Single substitutions in a nanobody directed at a PadR family transcriptional regulator

The target is a PadR family transcriptional regulator, numbered from the first residue shown: MAIHDGDLELLLLTLLEGTERYGLDLAKELRGMTGGDVDLNAGTLYPALHRMEKRGWLTSDARPSPRGGHAMRYYRLSDEGGQALNAKRDAYRKWHTGLTERWGNR
The starting binder is a nanobody, also numbered sequentially along the chain: QVQLQESGGGLVQPGGSLRLSCAASGSTSSIKMMGWYRQVPGKERELVATIDSSGDTEFADSARGRFTISRGNAKNTVYLQMNNLKPEDTAVYYCWSMLDDPDGDSTWGQGTQVTVSS

Computed backbone of the complex, before any changes:
Amino acid sequence: MAIHDGDLELLLLTLLEGTERYGLDLAKELRGMTGGDVDLNAGTLYPALHRMEKRGWLTSDARPSPRGGHAMRYYRLSDEGGQALNAKRDAYRKWHTGLTERWGNR
Amino acid sequence: QVQLQESGGGLVQPGGSLRLSCAASGSTSSIKMMGWYRQVPGKERELVATIDSSGDTEFADSARGRFTISRGNAKNTVYLQMNNLKPEDTAVYYCWSMLDDPDGDSTWGQGTQVTVSS
């Protein structure tokens, strides 16, 4: 099942909170986090990271691989990315509270 | 717009090698990243390898150590060298590209079949 781009952005911001990750690490974490619901195999991850970087939410740099050989690109939140995470998280919490209160009224 | 054309697929015995090529045409000056995905019928497409405009690469665990990815001199062509092929590498291989535009527009090729069988 594919998820909406806004949901993918929240997941990626969440996975980068307080840490740095390379692209395939993010893919692995997203699959674990969503139980496989994220459609990373349709090439959605890198365009999302690109858009978020252009928006100023992420920065990245290439670093040597710990295993040697090829450099890997690591992503991290900017200050603006942290602010976007906080705003999106707050909005999600309000949505979740509103829905669960209705579902809990039985 | 960018169009991608794969070539180099075929039938090969286990332990053999193939080199896939992907030629990009159209508005190619803005390509930020190219790569290869593969798909076994009934399964989701999975990443195999990517290379960006800076030459940085990533490989899936299944490909690491056996496959290499490189770009041609004009940077409009990407190659996937596949060595020590195994039956589980049998799939349709798709070239993929992403532009450096604000939306990260991307394109898929039509795919090339790789079959590893005795």
């Amino acid at each position: 099942m594919a998820i909406h781009d806004g949901d993918l952005e929240l997941l990626l911001l969440t996975l980068l909170e307080g840490t740095e990750r390379y692209g395939l690490d993010l893919a692995k974490e997203l699959r674990g986090m969503t139980g496989g619901d994220v459609d990373l195999n349709a090439g959605t991850l890198y365009p999302a990271l690109h858009r978020m970087e252009k928006r100023g939410w992420l920065t990245s740099d290439a670093r040597p691989s710990p295993r040697g050989g090829h450099a890997m690109r690591y992503y991290r939140l900017s200050d603006e990315g942290g602010q976007a995470l906080n705003a999106k998280r707050d909005a999600y919490r309000k949505w979740h509270t509103g829905l669960t209160e209705r579902w809990g009224n039985r | 717009q960018v169009q991608l054309q794969e070539s180099g697929g075929g039938l090969v015995q286990p332990g053999g090698s193939l080199r896939l090529s992907c030629a990009a045409s159209g508005s190619t000056s803005s390509i930020k990243m190219m790569g290869w995905y593969r798909q076994v019928p009934g399964k989701e497409r999975e990443l195999v390898a990517t290379i960006d405009s800076s030459g940085d690469t990533e490989f899936a665990d299944s490909a690491r150590g056996r496959f290499t990815i490189s770009r041609g001199n004009a940077k409009n062509t990407v190659y996937l060298q596949m060595n020590n092929l195994k039956p589980e590498d049998t799939a349709v291989y798709y070239c993929w590209s992403m532009l450096d535009d604000p939306d990260g527009d991307s394109t898929w090729g039509q795919g090339t079949q790789v079959t590893v069988s005795s």

All structures here are predicted, and each effect is inferred by comparing how a structure prediction model scores the interfaces; nothing has been measured.

Phe59→Trp, in CDR2 of the nanobody, is predicted to be neutral for binding. In the starting design, Phe59 lies against the target's His70. Tryptophan keeps that contact and adds a hydrogen bond to the same histidine, while Glu44 in the binder's framework loses its contact with the target's Asn41. Both residues are large and aromatic, which probably explains why the exchange matters so little. The starting design remains the current lead, with Phe59 in place.

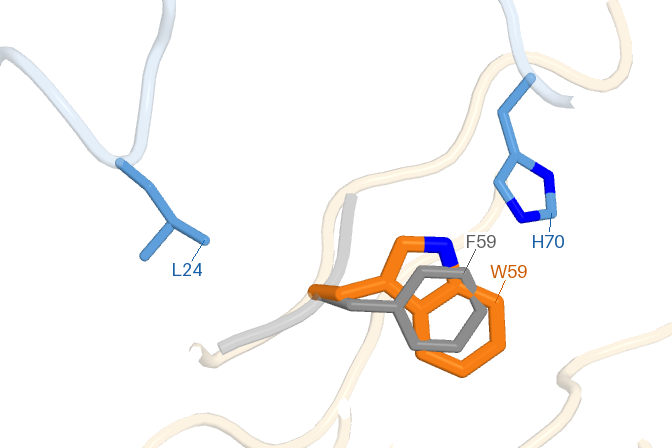
Close-up of Phe59→Trp with target residues Leu24 and His70; the old side chain is gray, the new one orange and the target's residues blue. Only one of the repeated predictions is pictured each time, with dashes for its possible hydrogen bonds; the description keeps to bonds found in a majority of the models.

The interaction between the target and the Lys32→Tyr variant is predicted to suffer. Lys32 belongs to CDR1, where it both touches the target's His50 and hydrogen-bonds to it. Tyrosine still rests on His50 but makes no hydrogen bond there. The binder's Asp100 picks up a bond to that histidine instead, which does not appear to compensate. A plausible reason is that tyrosine lacks lysine's positive charge, which may suit this part of the target. Lys32 stays in the current lead.

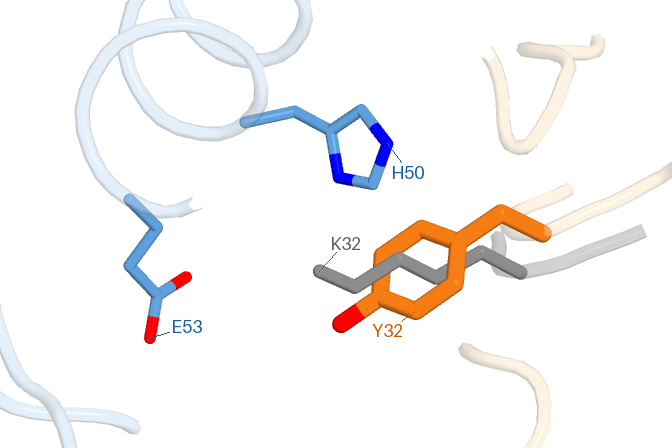
Close-up of Lys32→Tyr with target residues His50 and Glu53.

Our reading of Asp100→Tyr is a probable, and large, loss in predicted affinity. Asp100 sits in CDR3 and forms a salt bridge with the target's Lys54. With tyrosine, the model no longer places the binder reliably on the target, so the new side chain has no contacts that can be interpreted. Tyrosine is much bulkier than aspartate, and that bulk may be hard to accommodate here. The current lead retains Asp100.

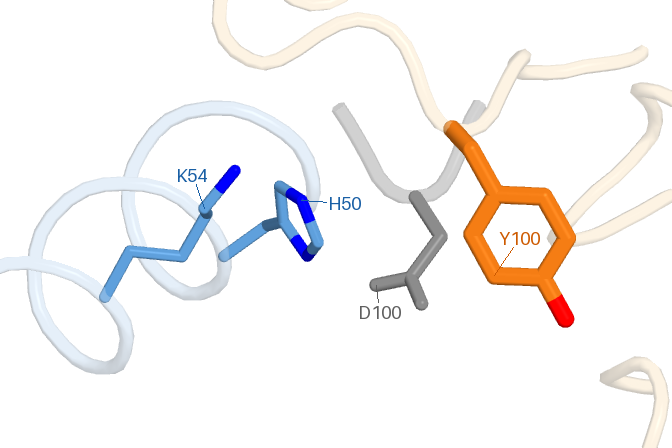
Close-up of Asp100→Tyr with target residues His50 and Lys54.

The Pro102→Glu variant binds the target better, probably, according to the prediction. Residue 102 is in CDR3, at the edge of the interface. Proline makes only marginal contact with the target's His50 and Arg51, and glutamate does no more. The substitution replaces a rigid, nonpolar residue with an acidic one close to a basic target residue, but no new salt bridge appears, so the contacts do not explain the gain. This mutant becomes the current lead, and Glu102 is carried forward.

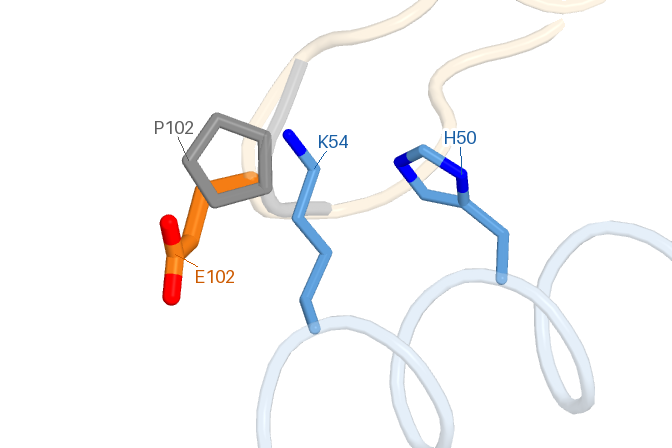
Close-up of Pro102→Glu with target residues His50 and Lys54.

Given Gly104→Glu, the variant is expected to fall far short of the current lead in binding the target. Gly104 is also in CDR3, two residues beyond the new Glu102, and lies near the target's Pro47 and His50 with very little contact. Once glutamate is introduced, the predicted placement of the binder becomes unreliable, so no new contacts can be assigned. Glycine has no side chain, and a long charged one may simply be too large for this spot. Gly104 is kept.

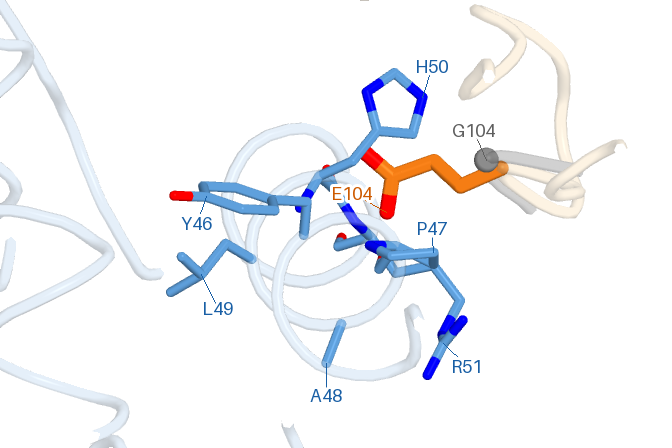
Close-up of Gly104→Glu, with the variant laid onto the earlier design's pose and target residues Tyr46, Pro47, Ala48, Leu49, His50 and Arg51.

Asp103→Ile is predicted to be unfavorable for binding. In the current lead, the backbone of this CDR3 residue hydrogen-bonds to the target's Arg51. That bond survives in the mutant, and the isoleucine side chain even gains contact with the arginine. The visible contacts are therefore no poorer, yet the prediction is worse. The likeliest difference is charge: aspartate is negative and suits a neighboring arginine, whereas isoleucine offers only a greasy surface. The lead keeps Asp103.

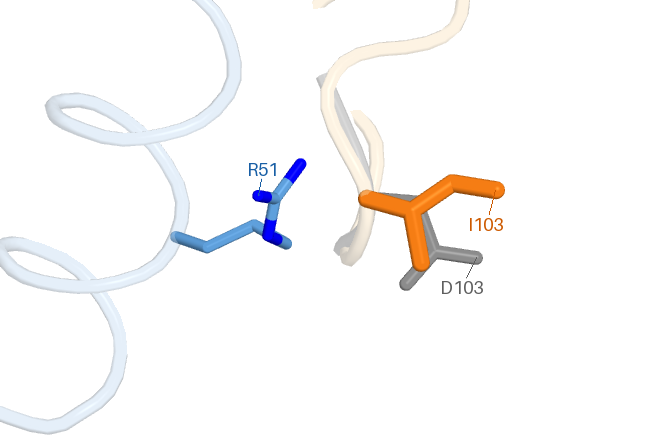
Close-up of Asp103→Ile with target residue Arg51.

The interaction between the target and the Thr50→Leu variant is predicted to be essentially unaffected. Thr50, in CDR2, makes only slight contact with the target's Tyr46, and leucine lies against that tyrosine more fully. Elsewhere, Glu44 of the binder loses a salt bridge with the target's Arg31, Glu58 loses a hydrogen bond to the backbone of the target's Gly23, and Trp96 loses its contact with Tyr46. The added nonpolar contact is probably offset by these losses. Thr50 remains.

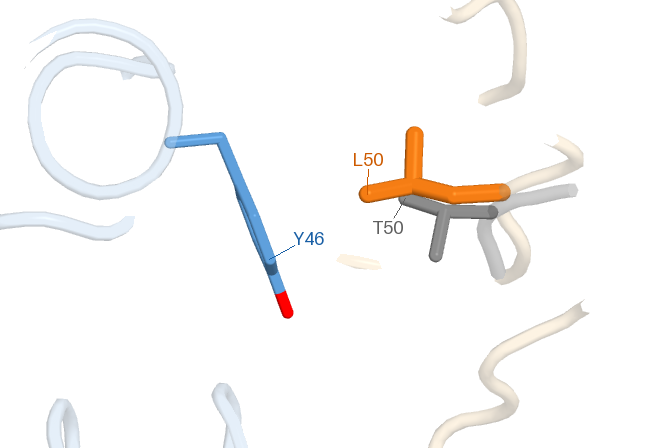
Close-up of Thr50→Leu with target residue Tyr46.

Our reading of Asp101→Gly is a probable loss in predicted affinity, and a large one. Asp101 is a CDR3 residue whose backbone hydrogen-bonds to the target's His50. With glycine, the model gives no dependable placement of the nanobody, so the fate of that bond cannot be judged. Glycine removes the acidic side chain and makes the loop more flexible, either of which could contribute. The current lead keeps Asp101.

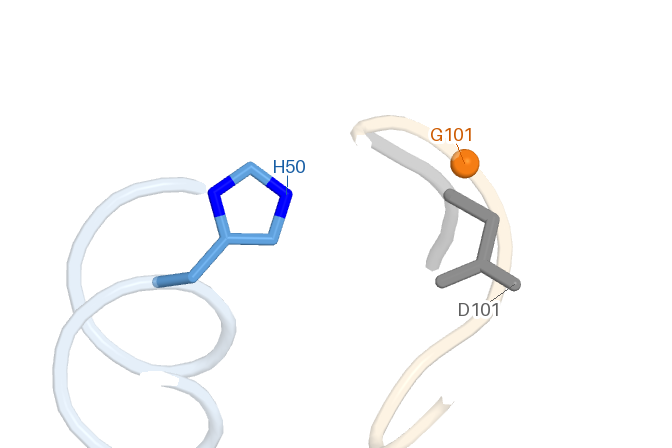
Close-up of Asp101→Gly with target residue His50.

The Asp101→Thr variant, made at the same position, binds the target worse, probably, in the model's estimate. Here the binding pose is retained, and so is the backbone hydrogen bond from residue 101 to the target's His50. Glu44 of the binder loses its salt bridge with the target's Arg31. Since the local bond persists, the side chain itself seems to matter; threonine, like glycine, lacks aspartate's negative charge, which may be part of the reason. Asp101 is again retained.

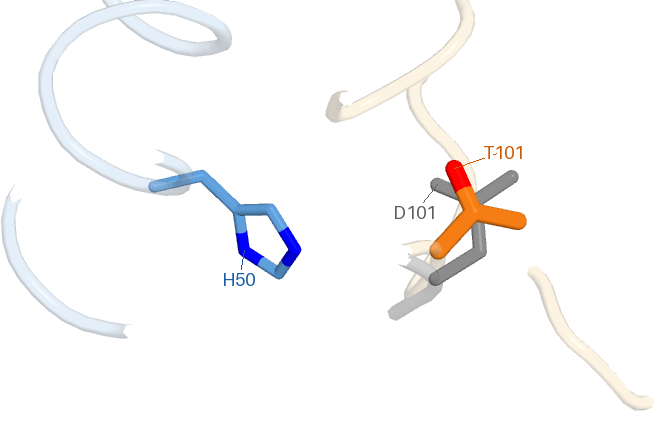
Close-up of Asp101→Thr with target residue His50.

Given Thr57→Arg, the variant is expected to equal the current lead in binding the target. Thr57, in CDR2, hydrogen-bonds to the target's His70 and also pairs backbone to backbone with the target's Ala71. Arginine preserves both bonds and adds side-chain contact with His70. The extra contact brings no predicted benefit, perhaps because it comes with a positive charge that finds no acidic partner. The lead still carries Thr57.

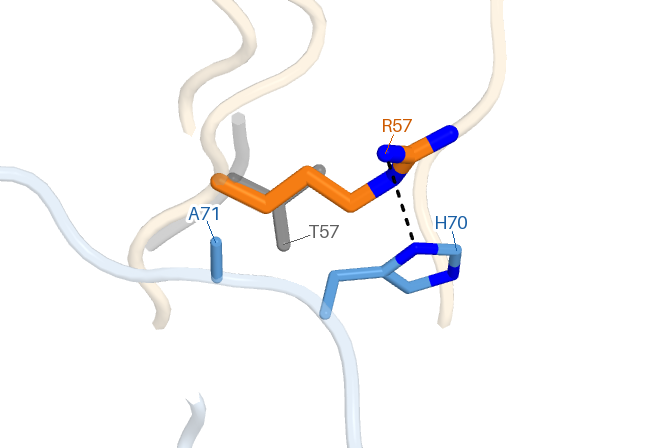
Close-up of Thr57→Arg with target residues His70 and Ala71.

Gly104→Pro is predicted to be unfavorable for binding. Proline fills out the contact of this CDR3 position, reaching the target's Pro47, His50 and Arg51. The surrounding bonds are rearranged: Asp100 gains a hydrogen bond to His50, Asp103 a salt bridge with Arg51, and Ser106 a hydrogen bond to the backbone of the target's Gly43. In exchange, Lys32 loses its hydrogen bond to His50, and the backbone bonds from Asp101 to His50 and from Asp103 to Arg51 disappear. Proline's rigidity may disturb the loop. Gly104 stays.

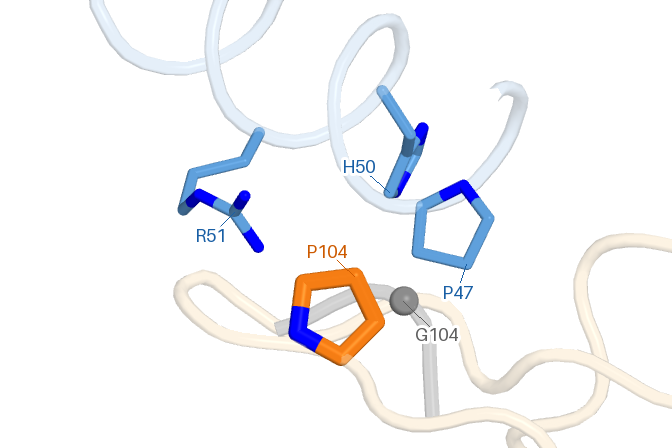
Close-up of Gly104→Pro with target residues Pro47, His50 and Arg51.

The interaction between the target and the Thr57→Met variant is predicted to benefit. Methionine gives up threonine's hydrogen bond to the target's His70 but lies against that histidine, and the backbone pairing with the target's Ala71 is intact. Next to it, the binder's Asp56 gains contact with the target's Met72 and Arg73. Methionine's uncharged, nonpolar side chain probably suits this surface, since arginine also touches His70 without a predicted gain. This mutant becomes the current lead, now carrying Glu102 and Met57.

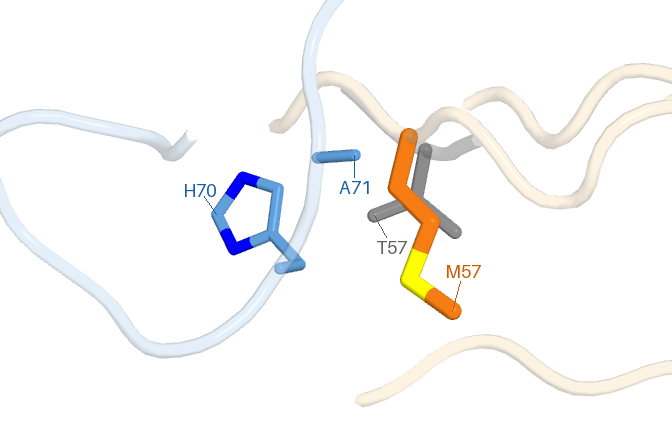
Close-up of Thr57→Met with target residues His70 and Ala71.

Our reading of Gly104→Ala is a probable loss in predicted affinity. Alanine, the smallest possible addition of a side chain here, makes fuller contact with the target's Pro47 and His50. Asp61 of the binder gains a salt bridge with the target's Arg67, and Asp100 a hydrogen bond to His50. Against this, Lys32 loses its hydrogen bond to His50, the backbone of Arg45 loses one to Asn41, and Asp56 loses contact with Arg73. Even a small side chain may therefore be too much at this position. The lead keeps Gly104.

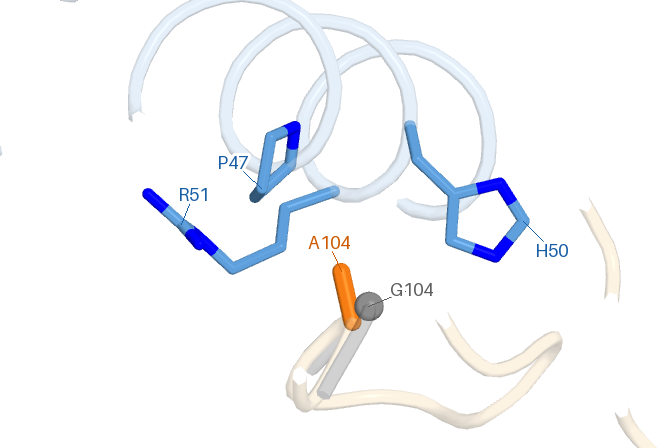
Close-up of Gly104→Ala with target residues Pro47, His50 and Arg51.

The Met98→Phe variant binds the target much worse, probably, by the same prediction. Met98 is a CDR3 residue in contact with the target's Tyr46, Pro47 and His50. Phenylalanine still touches Pro47 and His50 but leaves Tyr46. Trp96 gains contact with the target's Gly43 and Asp100 a hydrogen bond to His50, while Lys32 loses its bond to His50 and Asp56 its contacts with Ala71 and Met72. A stiff aromatic ring may adapt to this surface less well than flexible methionine. Met98 is retained.

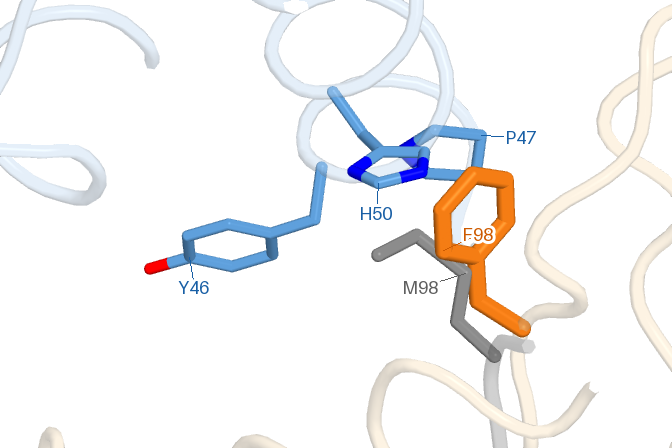
Close-up of Met98→Phe with target residues Tyr46, Pro47 and His50.

Given Asp56→Ala, the variant is expected to surpass the current lead in binding the target. Asp56, in CDR2, forms a salt bridge with the target's Arg73 and also touches Ala62, Ala71 and Met72. Alanine keeps only the contact with Met72. Ser54 of the binder gains a hydrogen bond to Arg73, and Arg64 loses contact with the target's Arg67. Losing a salt bridge would not ordinarily be expected to help; possibly the small nonpolar residue sits more comfortably beside Met72. This mutant becomes the current lead, with Ala56, Met57 and Glu102.

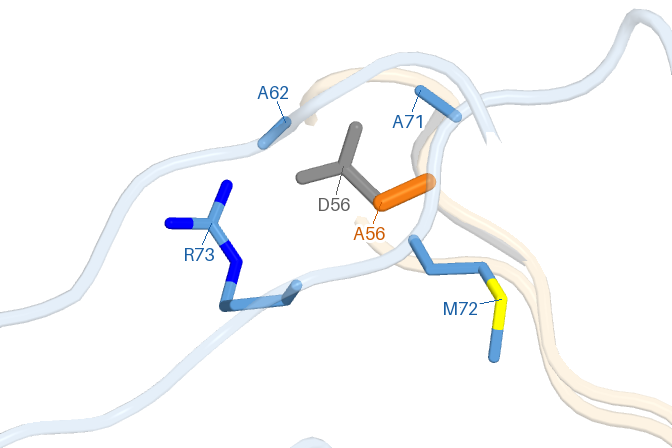
Close-up of Asp56→Ala with target residues Ala62, Ala71, Met72 and Arg73.

Asp100→Asn is predicted to be neutral for binding. The substitution removes the negative charge and with it the salt bridge to the target's Lys54, leaving only faint contact with His50 and Lys54. Asparagine is nearly the same size as aspartate, so the loop is probably little disturbed, and the salt bridge itself appears to contribute little. The lead keeps Asp100.

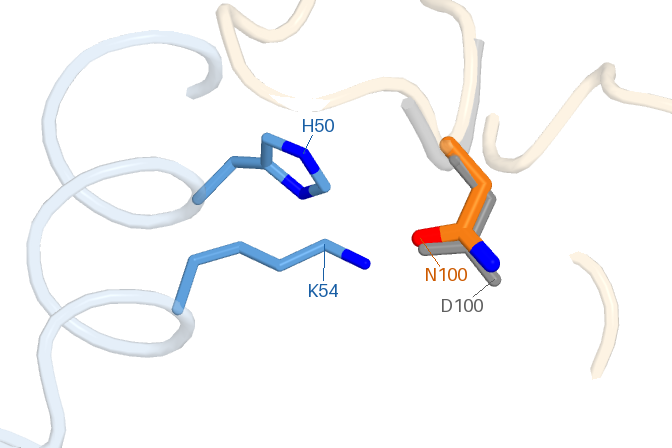
Close-up of Asp100→Asn with target residues His50 and Lys54.

The interaction between the target and the Gly55→Arg variant is predicted to be unaffected. Gly55, in CDR2, only grazes the target's Ala71, and arginine does the same despite its length and charge. The new side chain probably finds no useful partner on the target. Gly55 is kept.

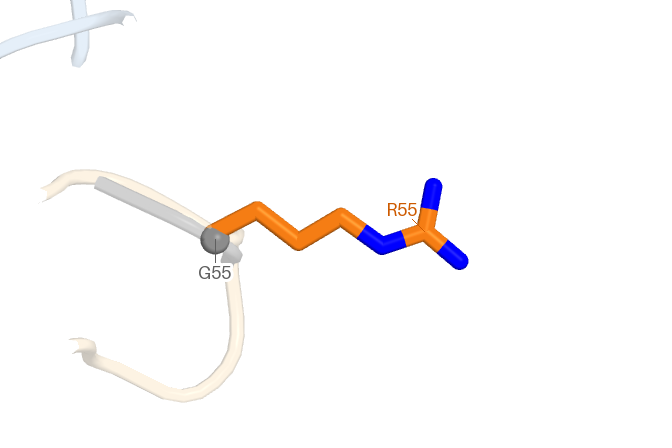
Close-up of Gly55→Arg, where no target residue is close enough to be drawn.

The best design overall is thus the mutant carrying Asp56→Ala, Thr57→Met and Pro102→Glu, which is predicted to bind far better than the starting nanobody: QVQLQESGGGLVQPGGSLRLSCAASGSTSSIKMMGWYRQVPGKERELVATIDSSGAMEFADSARGRFTISRGNAKNTVYLQMNNLKPEDTAVYYCWSMLDDEDGDSTWGQGTQVTVSS

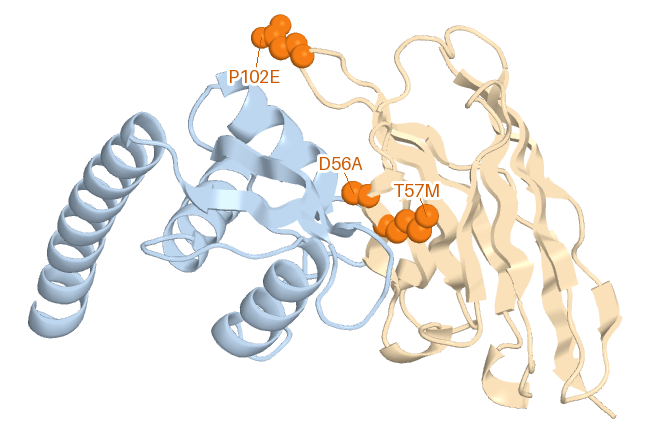
The whole final complex, with the target in pale blue, the binder in pale orange and the side chains that differ from the start as orange spheres.

Taken together, the predictions favor a binder that meets this target with an exacting CDR3 and a largely nonpolar patch in CDR2. In CDR3, position 98 wants flexible, nonpolar methionine against the target's Tyr46, Pro47 and His50, and not phenylalanine. Position 104 wants glycine: glutamate, proline and alanine are all predicted to be worse, even where they add contact. Aspartate is favored at 101 and 103, beside His50 and Arg51, although the backbone bonds alone do not account for this. Position 100 tolerates asparagine but not bulky tyrosine. Glutamate is favored over proline at 102, for reasons the contacts leave open.

In CDR2, the predictions favor methionine at 57, against His70, and alanine at 56, beside Met72. Position 59 accepts either large aromatic residue tested, and positions 50 and 55 are permissive toward the single changes tried. In CDR1, lysine is preferred to tyrosine at 32, where the final model shows it bonded to both His50 and Glu53. Trp96, Glu58 and Asp52 also make prominent contacts in the final model, with Tyr46 and Pro47, with the Gly23 to Leu24 stretch and Tyr46, and with Arg73 respectively; they are untested, so keeping them is a cautious choice. The main things to avoid are side chains at 104, added bulk at 100, and the assumption that more contacts or more salt bridges always mean a better predicted binder.